# Substitutions in a minibinder against a Leptospira glutamine amidotransferase domain

The target is the glutamine amidotransferase type-2 domain of glutamine--fructose-6-phosphate aminotransferase [isomerizing] from Leptospira interrogans serogroup Icterohaemorrhagiae serovar copenhageni.

Target sequence: CGIVGYAGKKNAESVLVVGLICLEYRGYDSAGIAVLDQGDILVRKSKGKIKDLEAYLREFPAPGNVGIGHTRWATHGEPNQINAHPHTDTNSTVAVVHNGIIENYLELKSQLKKKGHVFQSLTDTEVLPHLLEESKKNGKSNKDSFLELFGKIHGKWAISSVFETEPDRVYFAQDGAPLLIGKGKGEYFLASDISPLTRNCEEVYYVNSGEWGYFSQN

Starting binder: SEEEKERVWLELLRKVYAEAKAKKDEEIKKNGKEGVYEDGALEPVGVHNKLNMKKIEKEAEELLKKIF

Predicted structure:
């Protein structure tokens, strides 16, 4: 699995797709992006190779300058567009990508279902946007909602999120799975490995386990 | 092929990065952290986690030339 993210002045769709291609060496079976466009989160996902996502994007573009993307590693079982990242909450106010395993997701999913949440996928990742939605209903800011996740989820993970109400920001955190940040001129890149950062950045920062942050378009 | 060169270059880039990260982590253990944040944003997490991307790219390119 691989994570990419971007905030800057370039077309995010193009940057994210190029970054996902750099991660293709692992042989993935689905890919997707979420891009912020005029206060909306546009999600575009496809099963298959990155070429299939590119074909989908030619028909259904995702214009904008801020976004996140994910590739899912080919495993046993059928690729499924519904199980591809990113995943959103009920009203698409947040999108999340995730590497790793949320060990307690069944318990969290059960609790969320009791509160009226409806799930579309079979993935452990989908609990994350619903946890964020629930935390925001309780009056938490986007930042505090993101931080609250870490006390609730168990396992080794890397997470990135975008929020409809903060269209210039990409949030990130990791605990046991790699994340890097690339700094360019007036732009920032997120990647789960160095490959997507090549030819784009002058500096790279690596995120230690237990750390979190965000970067902004500017 | 150019496709093969790109895959090998990305592989070399990952290896050079891993070595650079390991060296940086060792320096931090010996000398301690110098800071937590560089600016008002909650990223990056500190100056000693920073690596020079152009240097990493140059090293990977030099190794690639030995193969092709």
């Amino acid at each position: 699995c691989g994570i990419v993210g971007y905030a800057g002045k370039k077309n995010a769709e193009s940057v994210l797709v190029v970054g996902l291609i750099c991660l293709e060496y692992r042989g993935y079976d689905s890919a997707g992006i979420a891009v912020l466009d005029q206060g909306d989160i546009l999600v575009r996902k496809s099963k298959g190779k990155i070429k299939d996502l590119e074909a989908y994007l030619r028909e259904f573009p995702a214009p904008g300058n801020v976004g996140i993307g994910h590739t899912r590693w080919a495993t046993h079982g059928e690729p499924n567009q519904i199980n591809a990242h990113p995943h959103t909450d009920t009203n698409s106010t947040v999108a999340v990508v995730h590497n790793g395993i949320i060990e307690n997701y069944l318990e969290l999913k059960s609790q969320l279902k009791k509160k009226g949440h409806v799930f579309q996928s079979l993935t452990d990742t989908e609990v994350l946007p619903h946890l964020l939605e629930e935390s925001k209903k309780n009056g938490k800011s986007n930042k505090d909602s993101f931080l609250e996740l870490f006390g609730k989820i168990h396992g080794k993970w890397a997470i990135s999120s975008v929020f409809e109400t903060e269209p210039d920001r990409v949030y990130f955190a990791q605990d046991g799975a790699p994340l890097l940040i690339g700094k360019g001129k007036g732009e920032y890149f997120l990647a789960s490995d160095i490959s997507p950062l090549t030819r784009n950045c002058e500096e790279v920062y690596y995120v230690n386990s237990g750390e979190w942050g965000y970067f902004s378009q500017n | 092929s150019e496709e093969e060169k790109e895959r090998v270059w990305l592989e070399l880039l990952r290896k050079v990065y891993a070595e650079a990260k390991a060296k940086k982590d060792e320096e931090i253990k010996k000398n301690g952290k110098e800071g937590v944040y560089e600016d008002g944003a909650l990223e990056p997490v500190g100056v000693h986690n920073k690596l020079n991307m152009k240097k990493i790219e140059k090293e990977a390119e030099e190794l690639l030339k030995k193969i092709f």

All structures and binding changes described here are computational predictions, not experimental observations.

## p.Glu43Val + p.Leu51Arg

This mutant is predicted to bind much more weakly than the starting binder, our baseline. Originally, binder Glu43 in strand 2 rests against target Tyr214, while Leu51 in strand 3 pairs its backbone with target Val204 and touches Tyr206. The mutant cannot be placed reliably, so neither substitution can be singled out, and both are dropped.

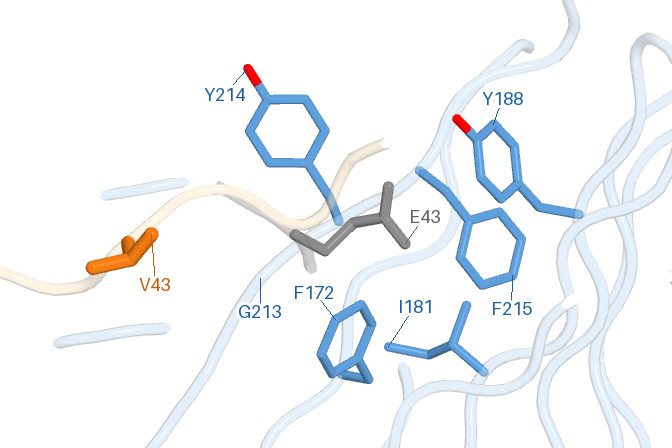
p.Glu43Val overlaid on the baseline pose near target Tyr188 and Tyr214, with the old side chain gray, the new one orange and target residues blue. Only one of the repeated predictions is pictured each time, with dashes for its possible hydrogen bonds; the discussion ignores those that don't recur across predictions.

## p.Lys21Glu + p.Val45Tyr

Predicted affinity is essentially unchanged, and the baseline stays. Binder position 21 in helix 1 touches target Tyr206 with either charge, suggesting that the contact relies on the side chain's hydrocarbon portion. In strand 2, Tyr45 keeps valine's contact with target Glu211 and adds a hydrogen bond, without net benefit to the pair.

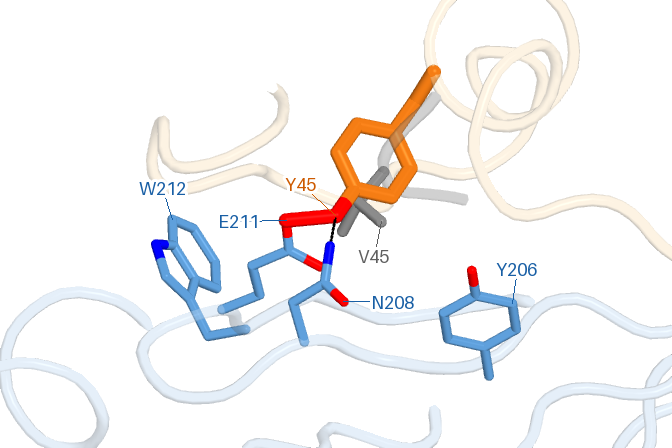
p.Val45Tyr with target Tyr206, Asn208, Glu211 and Trp212.

## p.Lys24Trp

This substitution is expected to reduce affinity and is discarded. Like the helix 1 lysine it replaces, tryptophan lies against target Tyr206, and it adds a hydrogen bond to Asn208. However, the binder shifts, and its Asp25 loses both packing and hydrogen bonding with Tyr206. Accommodating the bulky indole may cost more than the new contacts return.

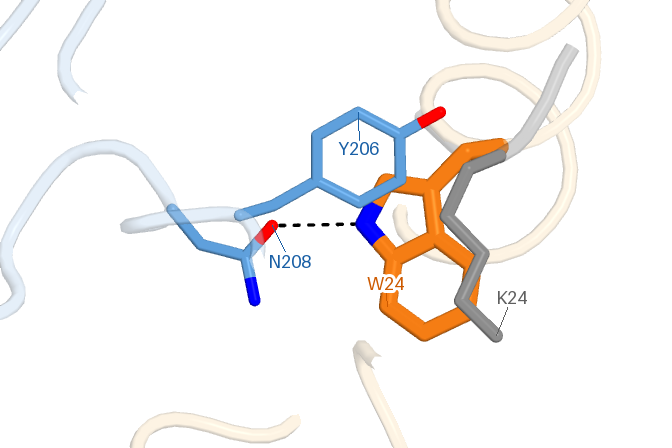
p.Lys24Trp beside target Tyr206 and Asn208, with the old binder overlaid on the new pose.

## p.Lys21Leu + p.Glu43Trp

Predicted affinity is lower, so neither is kept. Binder Leu21 still touches target Tyr206, and Trp43 trades target Tyr214 for the hydrophobic patch of Phe172, Ile181, Tyr188 and Tyr205. That patch should suit an indole, but binder Asp25 again loses its hold on Tyr206, which may outweigh the gain.

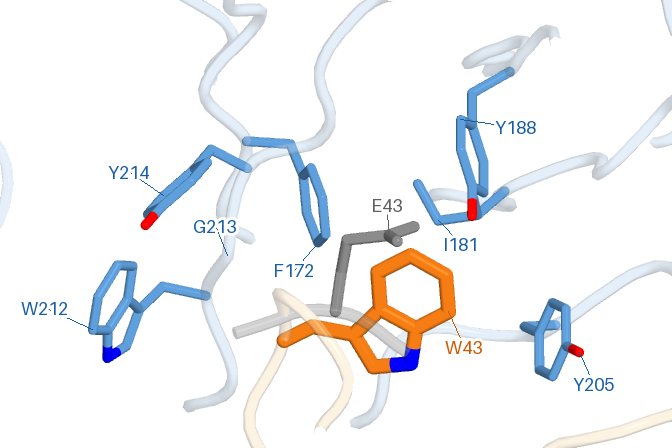
p.Glu43Trp among target Phe172, Ile181, Tyr188, Tyr205 and Tyr214.

## p.Leu42Trp

The mutant is predicted to bind about as tightly as the baseline, which stands. Binder Leu42 in strand 2 only grazes target Tyr214, whereas tryptophan makes a backbone hydrogen bond with it and reaches Ile181, Tyr188 and Tyr205. The contacts do not explain why this brings no advantage.

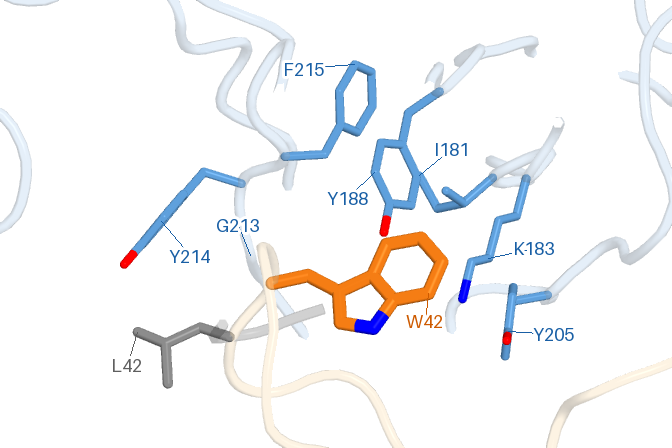
p.Leu42Trp with target Ile181, Tyr188, Tyr205 and Tyr214.

## p.Glu43Asp + p.Glu57Gly

Together these are predicted to weaken binding and are set aside. The shorter binder Asp43 no longer reaches target Tyr214, and Gly57 gives up hydrogen bonds to target Thr198 and the Arg199 backbone. Binder Glu6 and Trp9 also lose Arg199. Glycine could additionally loosen helix 2, where it sits.

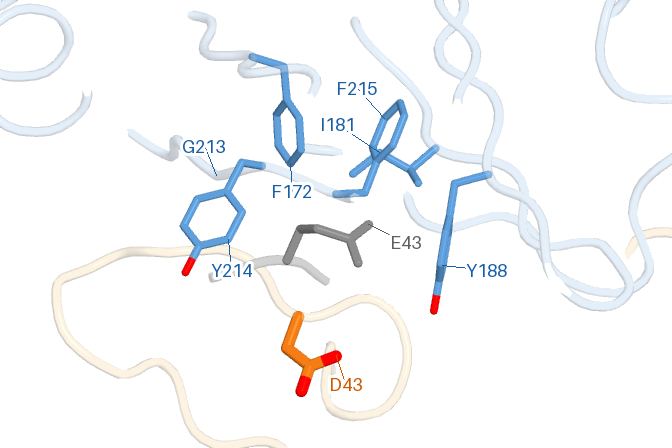
p.Glu43Asp near target Phe172, Tyr188 and Tyr214.

## p.Arg14His

Little change in affinity is expected, and arginine stays. From helix 1, binder Arg14 touches target Tyr25 and Ile194 and hydrogen-bonds to Ser195. Histidine retains Ile194 and bonds to target Asp193 instead, so one polar contact may compensate for another.

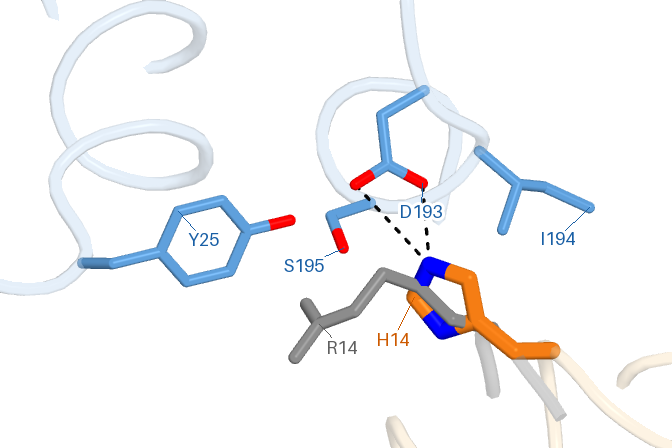
p.Arg14His with target Tyr25, Asp193, Ile194 and Ser195.

## p.Glu43Tyr + p.Met53Phe

This pair is expected to enhance affinity and becomes the baseline. Binder Tyr43 keeps the contact with target Tyr214, adds a backbone hydrogen bond to it and reaches Trp212. In helix 2, Phe53 occupies methionine's site among target Ile194, Leu197, Thr198, Cys201 and Val204, preserving the backbone bond to Glu202.

Elsewhere, binder Lys54 gains a backbone bond to target Glu202, and binder Arg14 swaps its bond to target Ser195 for a salt bridge with Asp193. Aromatic rings plausibly suit both largely nonpolar sites, but their contributions cannot be separated.

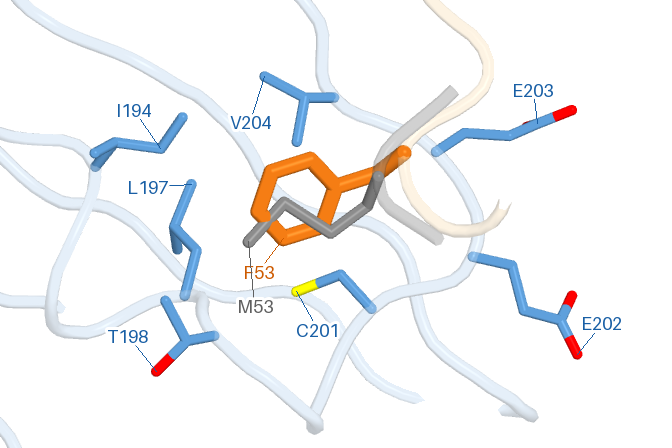
p.Met53Phe among target Ile194, Leu197, Thr198, Cys201 and Val204.

## p.Leu51Tyr + p.Asn52Lys

Predicted affinity is far lower than for the new baseline, and the pair is dropped. In strand 3, binder Leu51 holds target Val204 and Tyr206, while Asn52 only brushes target Glu202. Tyrosine might crowd the strand pairing, but the mutant has no dependable pose to confirm this.

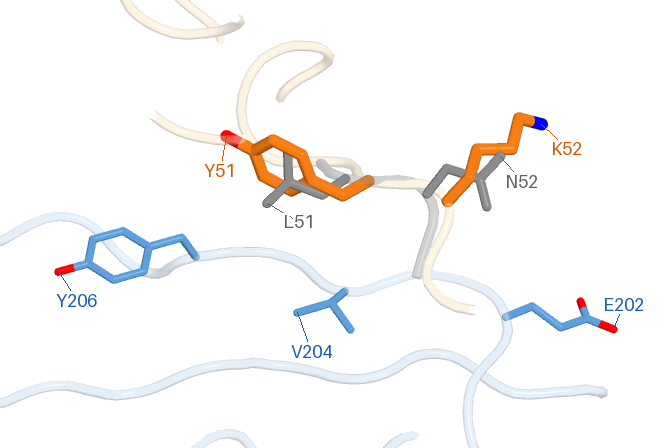
p.Leu51Tyr + p.Asn52Lys with target Glu202, Val204 and Tyr206.

## p.Lys24Met + p.Glu34Arg

These are predicted to weaken binding greatly, so neither carries forward. Binder Met24 still meets target Tyr206, and Arg34, at a previously unengaged loop position, just skims target Glu211. The binder moves, separating its Trp9 from target Thr198 and its Arg14 from target Asp193 and Ile194. Contacts gained elsewhere apparently fail to compensate.

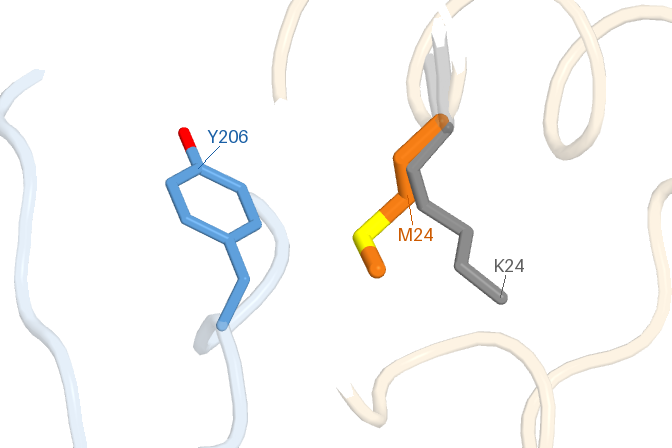
p.Lys24Met beside target Tyr206, with the old binder overlaid on the new pose.

## p.Asn49Leu + p.Glu57Asp

The mutant is predicted to bind far more weakly and is discarded. Binder loop residue Asn49 hydrogen-bonds to the target Tyr206 backbone through both main chain and side chain, and binder Glu57 bonds to the target Arg199 backbone. Leucine lacks the side-chain amide and aspartate has less reach. Either could matter, though the mutant's placement is too uncertain to tell.

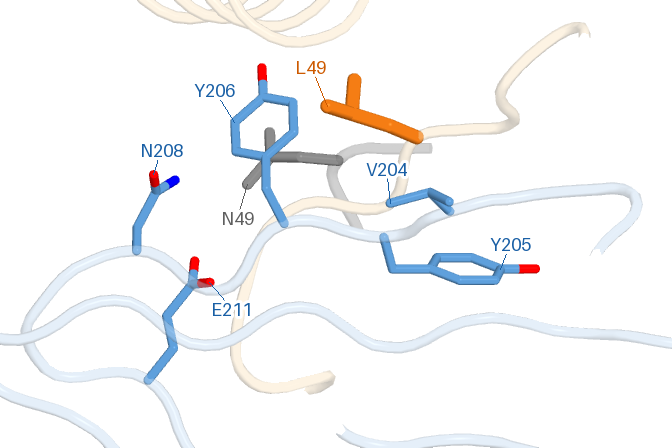
p.Asn49Leu overlaid on the baseline pose near target Tyr205, Tyr206 and Glu211.

## p.Tyr17Met + p.Leu42Trp

This combination is expected to reduce affinity sharply and is not kept. In helix 1, binder Met17 retains target Ile194 and adds Tyr206, while binder Lys24 and Asp25 lose that ring. Binder position 42 moves from target Tyr188 and Tyr205 to Phe172 and Ile181. Although p.Leu42Trp alone is neutral on the starting binder, its neighbor is now Tyr43, so methionine cannot take all the blame with certainty.

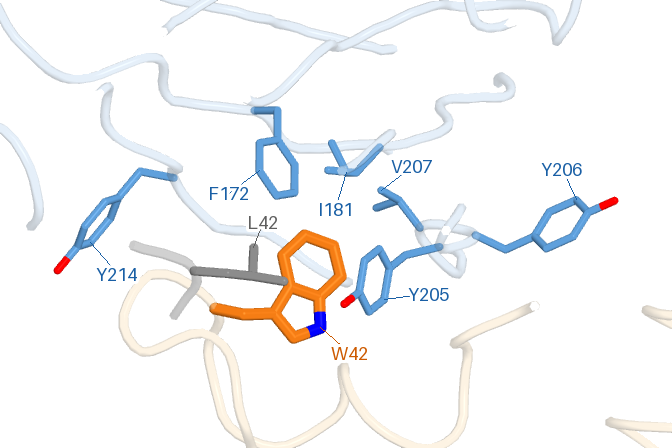
p.Leu42Trp near target Phe172, Ile181 and Tyr205, with the old binder overlaid on the new pose.

## p.Tyr43Leu + p.Val45Pro

Predicted affinity is lower, leaving the baseline in place. Binder Leu43 touches target Tyr205 but gives up tyrosine's contacts with Trp212 and Tyr214, including the backbone bond. Position 45 exchanges a faint contact with target Trp212 for one with Glu211. Proline lacks a backbone NH and may also distort strand 2.

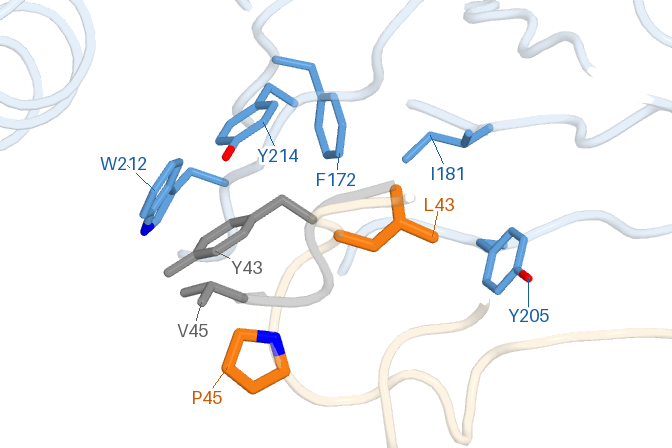
p.Tyr43Leu + p.Val45Pro with target Tyr205, Trp212 and Tyr214.

## p.Asn49Trp + p.Leu51His

Much weaker binding is predicted, and both are rejected. Binder Asn49 and Leu51 normally pair with the backbone of target Tyr206 and Val204, respectively. No trustworthy pose emerges with rings at these positions, perhaps because they fit poorly where the chains run so close.

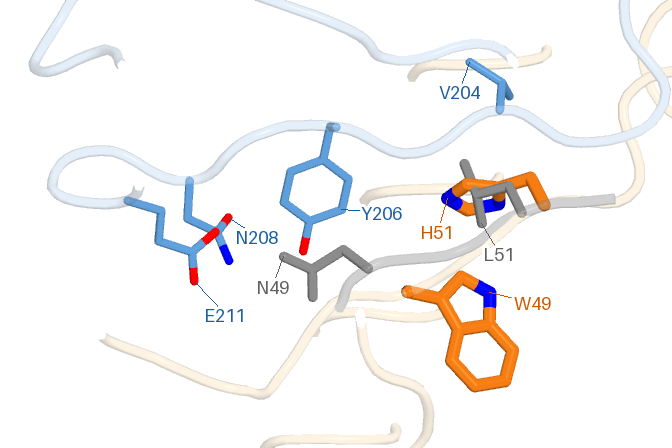
p.Asn49Trp + p.Leu51His with target Val204, Tyr206, Asn208 and Glu211.

## p.Ala41Gly

Predicted affinity hardly moves, so alanine remains. This binder loop position loses its packing against target Tyr188 but keeps its backbone bond to Ser216, while binder Asp39 gains a salt bridge with target Lys183. The methyl group seems dispensable, or its loss is offset.

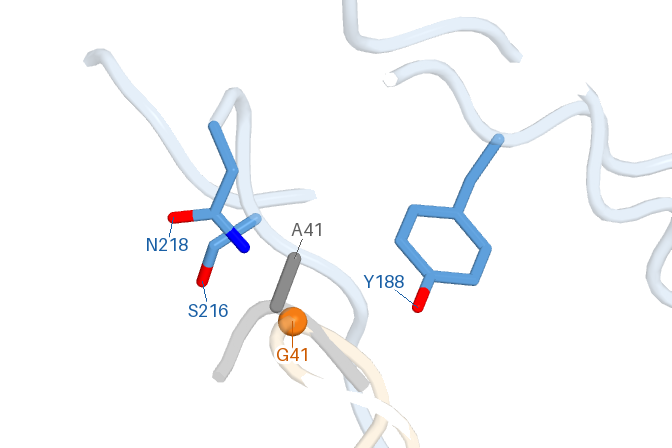
p.Ala41Gly with target Tyr188, Ser216 and Asn218.

## p.Leu51Phe

This substitution alone is predicted to weaken binding severely and is dropped. Binder Leu51 bonds to the target Val204 backbone and leans on Tyr206, but the phenylalanine mutant cannot be positioned with confidence. Both residues are hydrophobic, so size or shape is the likely problem, consistent with the mutants carrying arginine, tyrosine or histidine here.

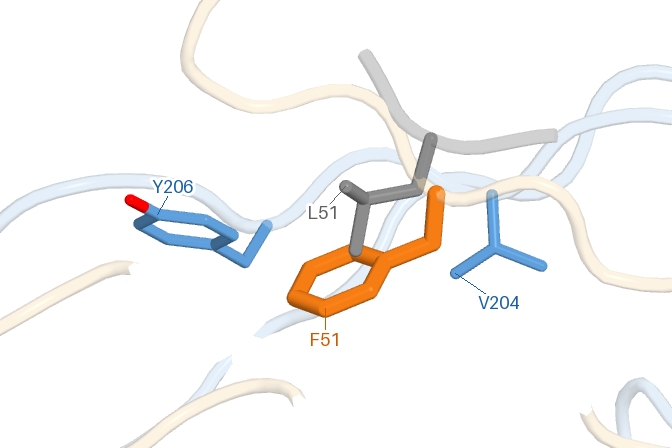
p.Leu51Phe with target Val204 and Tyr206.

## p.Lys24Leu

Predicted affinity is much lower, and lysine stays. Binder Lys24 lies against target Tyr206, whereas the mutant has no reliable placement. Given the tryptophan and methionine mutants too, this position may prefer a flexible chain with a charged tip, although no salt bridge accounts for that.

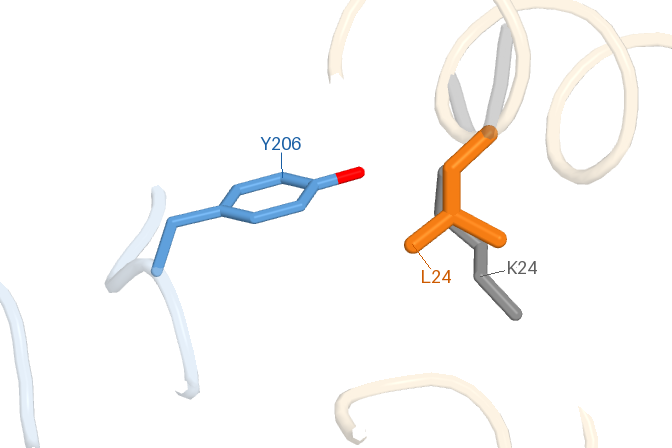
p.Lys24Leu overlaid on the baseline pose beside target Tyr206.

## p.Pro44Tyr

The mutant is predicted to bind much more tightly and becomes the baseline. Binder Pro44 in strand 2 makes no lasting target contact. Tyrosine nestles against target Phe172, Tyr205, Val207 and Glu211, and hydrogen-bonds to Glu211 and the Tyr206 backbone. Binder Asp39 also gains a salt bridge with target Lys183. The ring probably covers nonpolar surface while its hydroxyl satisfies nearby polar groups, and removing proline may help the strand too.

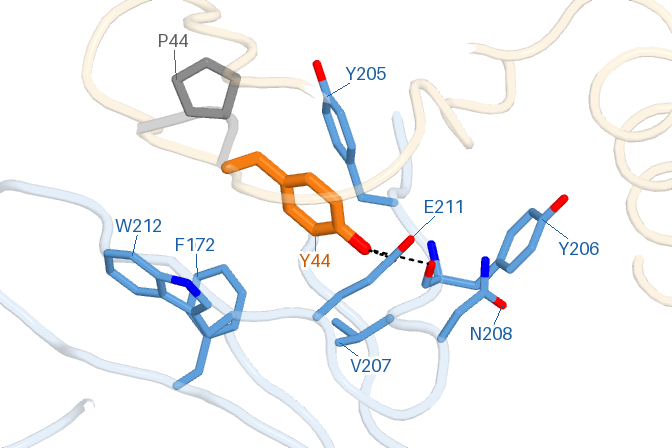
p.Pro44Tyr among target Phe172, Tyr205, Tyr206, Val207 and Glu211.

## The design with p.Glu43Tyr + p.Pro44Tyr + p.Met53Phe

The best design overall carries these three substitutions, and its predicted affinity is far higher than the starting binder's, with a confidently modelled interface.

Final binder: SEEEKERVWLELLRKVYAEAKAKKDEEIKKNGKEGVYEDGALYYVGVHNKLNFKKIEKEAEELLKKIF

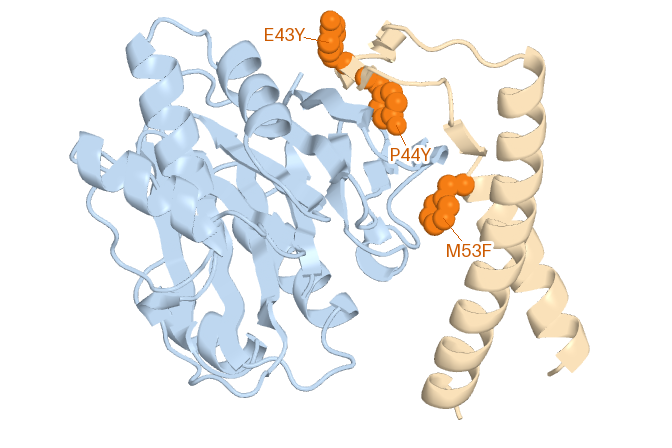
The whole final complex, with the target pale blue, the binder pale orange and side chains that differ from the start as orange spheres.

## What this target wants from a binder

The predictions favor backbone pairing along target Glu202 to Tyr206 and Trp212 to Ser216, reinforced by well-placed aromatic side chains. The clearest case is binder Tyr44, which supplies both packing and hydrogen bonds. Binder Tyr43, against target Trp212 and Tyr214, and Phe53, in the hydrophobic site around target Leu197, are supported as a pair.

They also favor keeping the binder's aliphatic Leu51 and its polar Lys24, Asp25 and Asn49 around target Tyr206, along with binder Glu6, Trp9 and Glu57 near target Arg199. Of these, only Leu51 and Lys24 are tested individually. Binder positions 14 and 41 appear more tolerant.

The changes to avoid, by these predictions, are rings or arginine at binder position 51, hydrophobic replacements at 24, and substitutions that pull helix 1 away from target Tyr206. Extra contacts alone do not ensure higher predicted affinity, especially when they displace existing ones.